Researcher: The target is a Roadblock/LAMTOR2 domain-containing protein from Neisseriaceae: MPFQKSIQILQNIEGLDGAIIVNFHSKELLAKTPNCRYPIESIVEICARTITNQQLCMLDLELHDVVENMVTTTATYHYIHYLPSYFDNVVIYAIVRRTAMLPIIFRALEDAGDAMRS

The starting design is a 93-residue minibinder: MSESELEAERAEIEAALAESGIKGKILEERGKFSVFLILTVEEAEKIESRDKTFKATRAFDADGNEIGVIQLSAVSAEEIKELLDAALAALNS

Structure prediction before any mutation:
Amino acid sequence: MPFQKSIQILQNIEGLDGAIIVNFHSKELLAKTPNCRYPIESIVEICARTITNQQLCMLDLELHDVVENMVTTTATYHYIHYLPSYFDNVVIYAIVRRTAMLPIIFRALEDAGDAMRS
Amino acid sequence: MSESELEAERAEIEAALAESGIKGKILEERGKFSVFLILTVEEAEKIESRDKTFKATRAFDADGNEIGVIQLSAVSAEEIKELLDAALAALNS
């Protein structure tokens, strides 16, 4: 399974509440952490909508670039869309506790993205 | 591909969109074109229902109206034009 190593890396993130890997073009769940309690179907739709809208907003401002990540920080959680550079259709959606150290989280997300190549 | 070659490819895509009558937004990055077809939700869902290689995504325009988006992705203007023709065929069938 090409996502097993990625899920193992994600599972080891301290403060992780859950993570899923999604093809946001086809709206297909590719993998999830075992104890993810979030509504998968809704997250898949939200990922597709959120990423598409961000890209269109950037294009409307004539900002011709690609999204690599988006972080929404609330009082309780960081909600992270991480888009590995080797794919144009894959997102890792991670929910981590607000107290998590973001540099450590992003290193793990990068490692999880890299693991999908092998 | 040189910068002038990319501009020529982009111009071909712009011309194809204009000929099609579909509003589109073009992103070129890392040697790949992403073309976002801006449609009504009904139009985008019709395309998806008739050709499952396309997926309709709901989004919002600048006025806050819900729109439907079909994303075409390819490394050349010629491939984008083939995808655009397929989307048009699904829309008009």

What does the site look like?

Modeller: Every structure and outcome here is a computed prediction, with nothing measured experimentally. The binder lays its strands against a helical stretch of the target. Binder F36, I38 and L27 cover target L56 and L59, while binder T57 and V69 meet target T52. Salt bridges join binder K25 to target D60 and binder E66 to target R49. Target loops around H25, V66 and D88 also take part.

Researcher: The first round changes Q to S at position 71, in the binder's fourth strand. What happens?

Modeller: The substitution is predicted to be tolerated, with no real gain. Glutamine touches target H25 and hydrogen-bonds to it. Serine keeps the touch without the bond, which suggests that the bond contributes little. The starting design remains the running best.

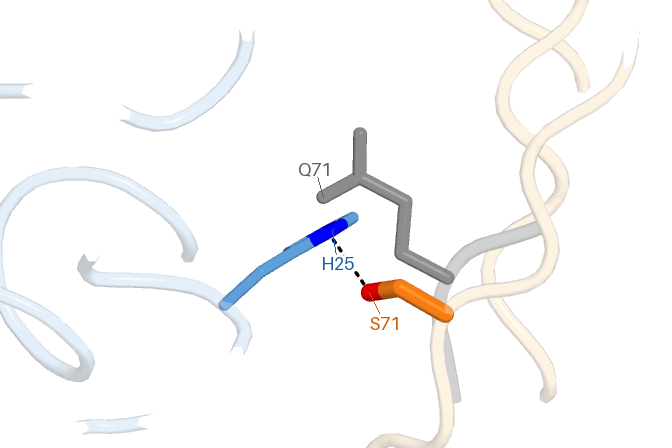
Q to S at position 71 beside target H25, with the old side chain gray, the new one orange and target residues blue. The close-ups each come from a single predicted structure, whose polar contacts are dashed; the text goes by what most predictions agree on, which may be fewer bonds.

Researcher: What about Q to F at position 71?

Modeller: This design is expected to be a stronger binder and becomes the running best. Phenylalanine gives up the hydrogen bond but rests against both H25 and T52 of the target, and binder F36 now reaches T52 too. A broad nonpolar ring probably fills this space better than glutamine or serine.

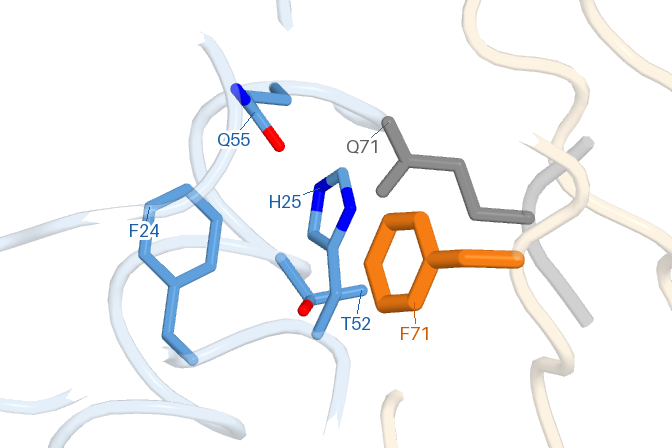
Q to F at position 71, with target F24, H25, T52 and Q55.

Researcher: How does K to R at position 32, in the second strand, fare?

Modeller: Predicted binding is about the same, so lysine stays. It only grazes target D88, whereas arginine lies against that residue, and binder S73 gains a hydrogen bond to it. The closer contact brings no evident benefit.

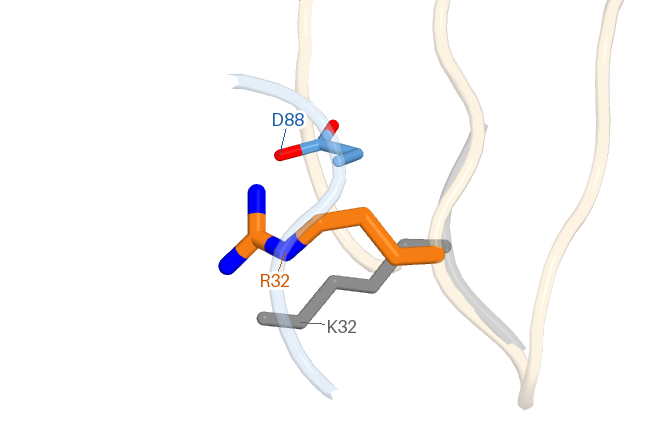
K to R at position 32, with target D88.

Researcher: And E to K at position 66, in the fourth strand?

Modeller: That is predicted to be damaging, and it is dropped. Glutamate forms a salt bridge with target R49, while lysine finds no steady partner. The likely cost is replacing an attraction to that arginine with a like charge.

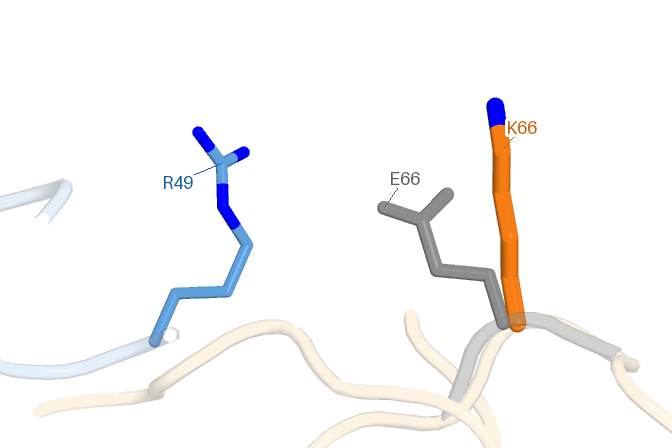
E to K at position 66, with target R49.

Researcher: What comes of S to N at position 34, in the second strand?

Modeller: It is predicted to be neutral and is not kept. Both side chains only skim target H25 and D88, so the larger amide seems to add nothing locally. Elsewhere, binder F60 settles against target N53 without shifting the outcome.

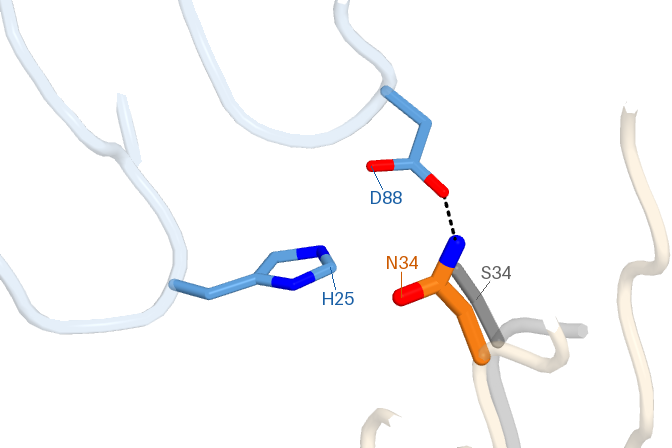
S to N at position 34, with target H25 and D88.

Researcher: The next round puts K to H at position 25, in the first strand.

Modeller: A weaker binder is expected, so lysine is retained. Histidine touches target L59 and hydrogen-bonds to target D60, but the salt bridge to D60 is gone, as is the contact between binder F36 and target T52. Being mostly uncharged, histidine is probably a poorer partner for the aspartate.

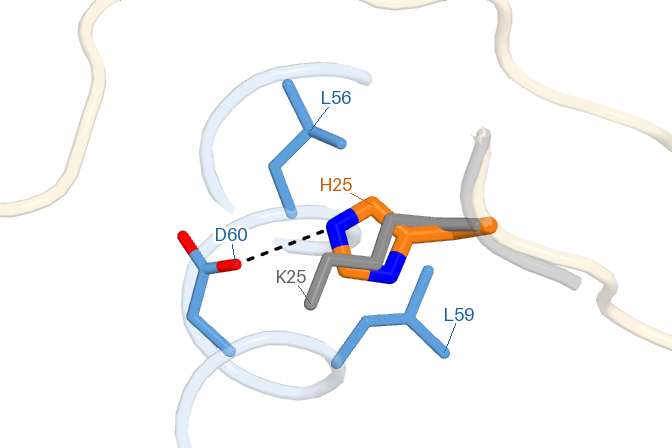
K to H at position 25, with target L56, L59 and D60.

Researcher: What does K to E at position 32 do?

Modeller: The charge reversal is predicted to be tolerated, though the running best is unchanged. A lysine that hardly reaches target D88 gives way to a negative charge close to it. Since lysine, arginine and glutamate fare alike, charge seems to matter little here.

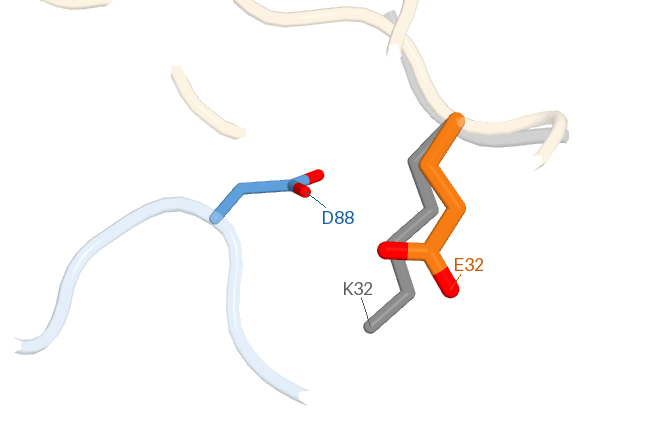
K to E at position 32, with target D88.

Researcher: And F to N at position 60, in the third strand?

Modeller: This substitution is predicted to be advantageous, and it joins F71 in the running best. The backbone hydrogen bond to target N53 persists, and asparagine adds hydrogen bonds to target R49 and N53. An amide appears to suit these polar neighbours better than an aromatic ring.

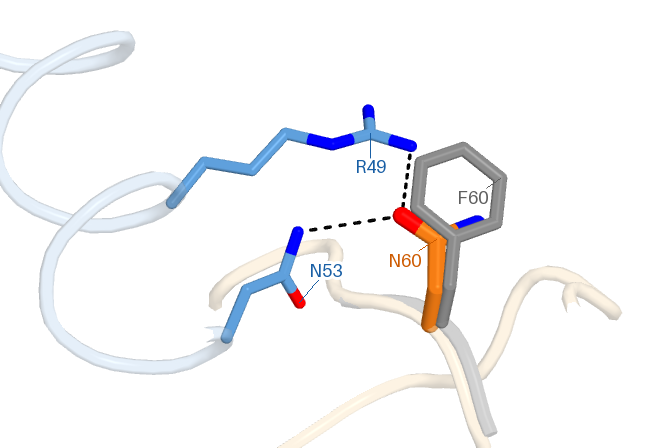
F to N at position 60, with target R49 and N53.

Researcher: Next door, what about A to I at position 59?

Modeller: The result is expected to be a weaker binder and is set aside. Alanine sits against target T52. Isoleucine also reaches target R49, as does binder T57, but binder N60 loses its hydrogen bonds to target R49 and N53, including the backbone one. The added bulk may push that part of the strand out of place.

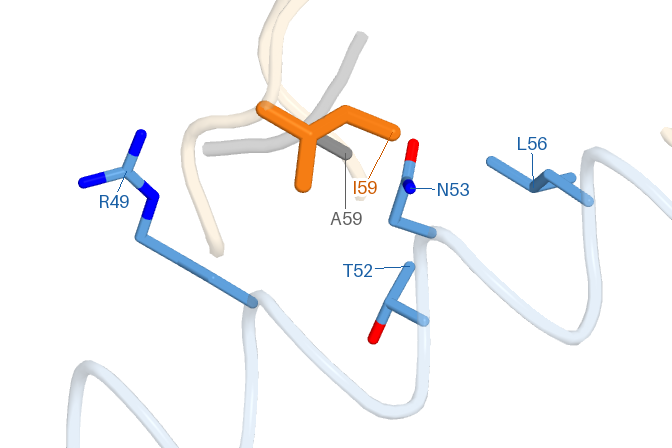
A to I at position 59, with target R49, T52, N53 and L56.

Researcher: And A to D at position 59?

Modeller: That is predicted to be severely damaging, so alanine stays. Aspartate trades target T52 for contact and hydrogen bonds with target N53. Binder N60 loses its bonds to N53, and binder E66 loses its salt bridge to target R49. New contacts from binder K25 and T57 do not compensate. Both replacements disturb the surrounding polar network, suggesting that this spot needs a small, uncharged residue.

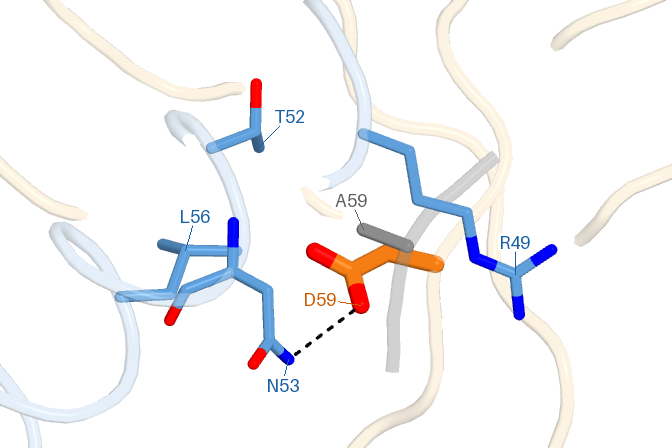
A to D at position 59, with target R49, T52, N53 and L56.

Researcher: How does E to Q at position 29, in the first strand, turn out?

Modeller: A stronger binder is expected, and Q29 is carried forward with N60 and F71. Either side chain lies against target V66, and binder S73 loses a hydrogen bond to target H25, so the contacts do not explain the gain. Removing a negative charge near target D88 might help, but that is conjecture.

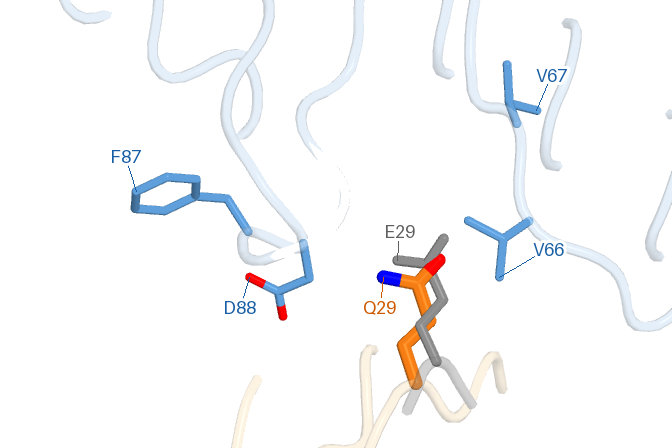
E to Q at position 29, with target V66, V67, F87 and D88.

Researcher: Then Q to A at position 29?

Modeller: Shortening it is predicted to be damaging, and glutamine is kept. Alanine scarcely reaches target V66, which glutamine rests against. The position seems to need some length, although the glutamate result suggests that length is not everything.

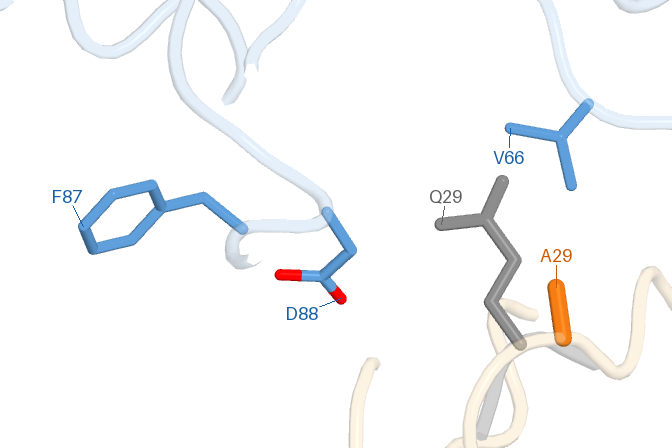
Q to A at position 29, with target V66, F87 and D88.

Researcher: What about N to A at position 60?

Modeller: This is expected to be a weaker binder than the running best, which stands. Alanine preserves the backbone hydrogen bond to target N53 but cannot make asparagine's side-chain bonds to target R49 and N53. That suggests the amide itself is useful, beyond any benefit of removing the earlier ring.

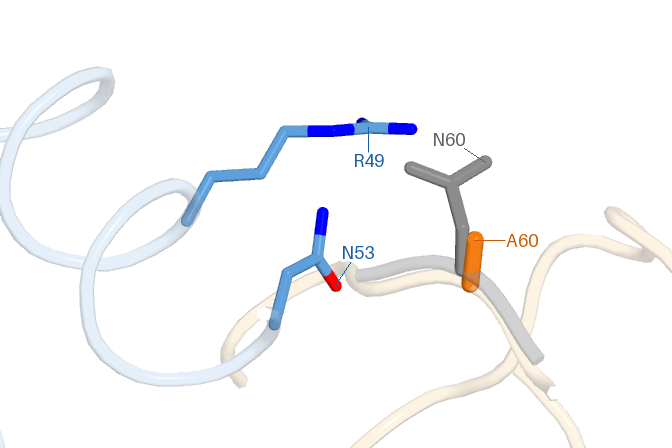
N to A at position 60, with target R49 and N53.

Researcher: What happens with F to Q at position 71?

Modeller: Restoring the starting residue is predicted to be damaging, so phenylalanine remains. Glutamine regains its hydrogen bond to target H25, but both it and binder F36 lack contact with target T52. Binder S34 also loses a hydrogen bond to target D88. Covering T52 again looks more valuable than bonding to H25.

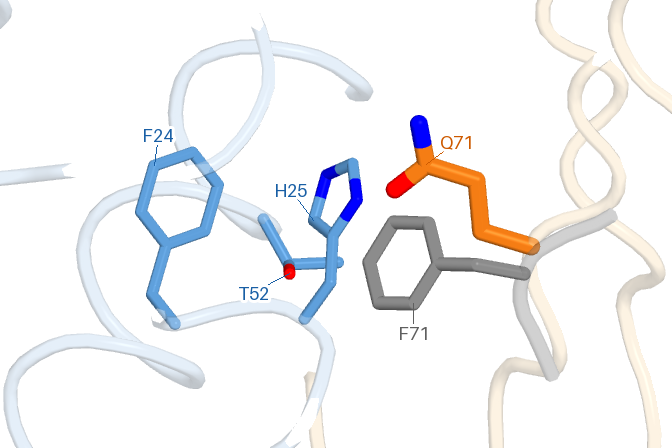
F to Q at position 71, with target F24, H25 and T52.

Researcher: And I to G at position 26, in the first strand?

Modeller: A far weaker binder is expected, and the substitution is discarded. Isoleucine only brushes target L59, and glycine brushes target L59 and H64. Binder F36 loses target T52, while binder S73 gains a hydrogen bond to target D88. These shifts hardly explain so large a loss. Glycine is flexible and poorly suited to strands, so it may undermine the binder's own fold.

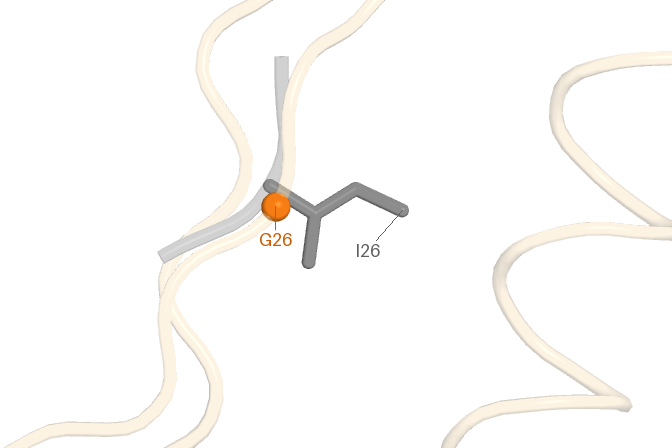
I to G at position 26, with no target residue close enough to be drawn.

Researcher: What follows from A to W at position 56, in a binder loop?

Modeller: Tryptophan is predicted to be tolerated, but it is not adopted. Both residues make a backbone hydrogen bond to target K27, which needs no particular side chain. The large ring finds no target contact, and a new one between binder R58 and target R49 makes no apparent difference.

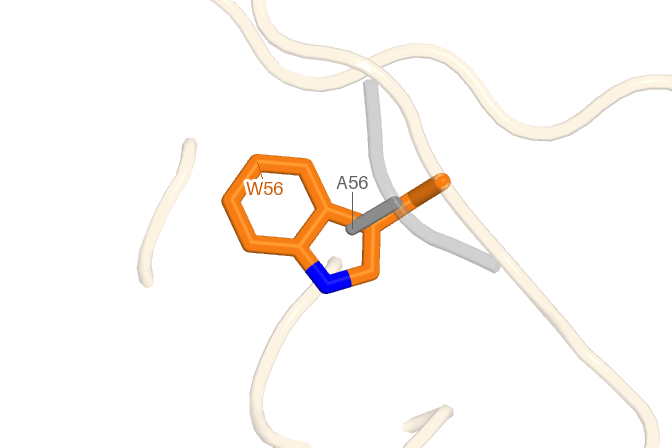
A to W at position 56, with no target residue near enough to be shown.

Researcher: How about L to Y at position 27, in the first strand?

Modeller: Binding is expected to be much the same, so leucine stays. Tyrosine keeps the contact with target L59, adds target Q55 and hydrogen-bonds to the backbone of target V67. Binder Q29 gains bonds to the target backbone at S85 and F87, while binder R30 loses its bond to S85. The rearrangement seems to be an even trade.

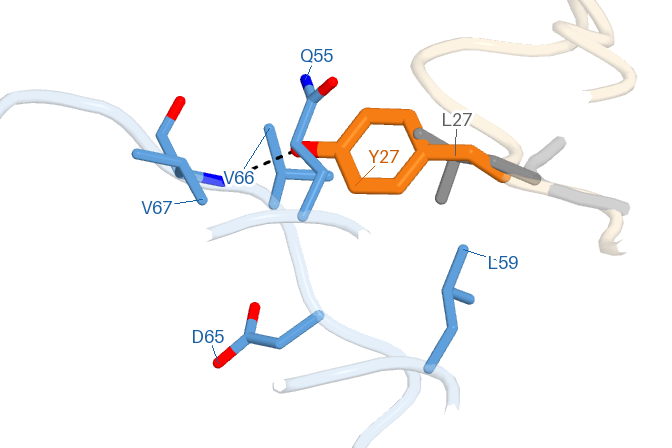
L to Y at position 27, with target Q55, L59, D65, V66 and V67.

Researcher: And A to L at position 62, in a binder loop?

Modeller: It is predicted to be tolerated, leaving the running best as it is. Alanine makes only glancing contact with target D60, whereas leucine leans on target C57 and D60. Nonpolar contact beside a charged residue may offer little reward.

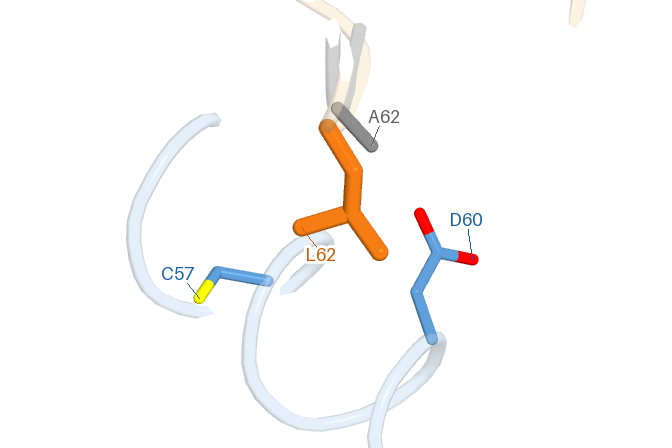
A to L at position 62, with target C57 and D60.

Researcher: What does N to G at position 60 give?

Modeller: Glycine is predicted to be damaging and is not taken up. As with alanine, the backbone bond to target N53 survives while the side-chain bonds to target R49 and N53 vanish, which is the likely cause. Binder L27 also loses target L59, though binder S73 gains a hydrogen bond to target H25.

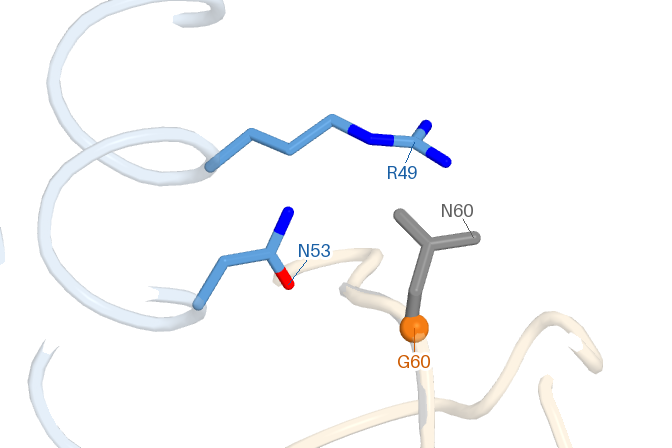
N to G at position 60, with target R49 and N53.

Researcher: Which design is best overall?

Modeller: It combines E to Q at position 29, F to N at position 60 and Q to F at position 71. It is expected to be a far stronger binder than the start, and its interface is predicted with confidence. Its sequence is: MSESELEAERAEIEAALAESGIKGKILEQRGKFSVFLILTVEEAEKIESRDKTFKATRANDADGNEIGVIFLSAVSAEEIKELLDAALAALNS

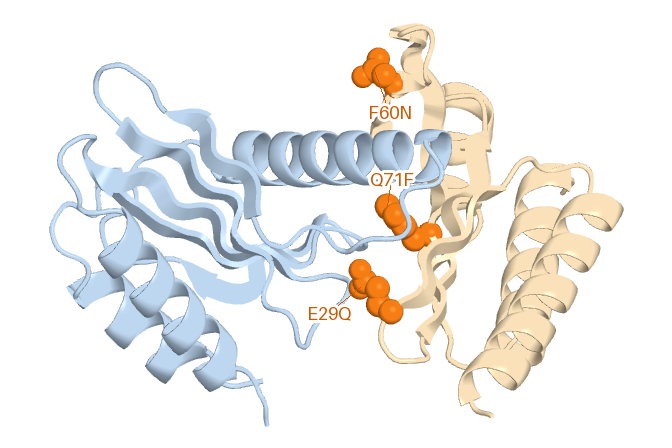
The final complex, with the target pale blue, the binder pale orange and the side chains that differ from the start as orange spheres.

Researcher: So what does this target want from a binder?

Modeller: The predictions favor nonpolar cover over the target's helical face, with well-matched polar partners around it. Binder F36, I38, L27 and V69 cover target T52, L56 and L59, although of these only position 27 is varied, and it also accepts tyrosine. At binder position 71, an aromatic ring spanning target H25 and T52 is preferred.

Around that patch, they favor a binder with asparagine at 60 for target R49 and N53, a negative charge at 66 for R49, and a positive charge at 25 for target D60. Binder position 29 does best with neutral glutamine, long enough to reach target V66. Binder positions 32, 34, 56 and 62 accept the substitutions tried without benefit, so extra contact alone is a poor guide.

The changes to avoid in the binder, by these predictions, are bulk or negative charge at 59, glycine at 26, trimming the side chains at 29 or 60, and giving up the salt bridges at 25 or 66.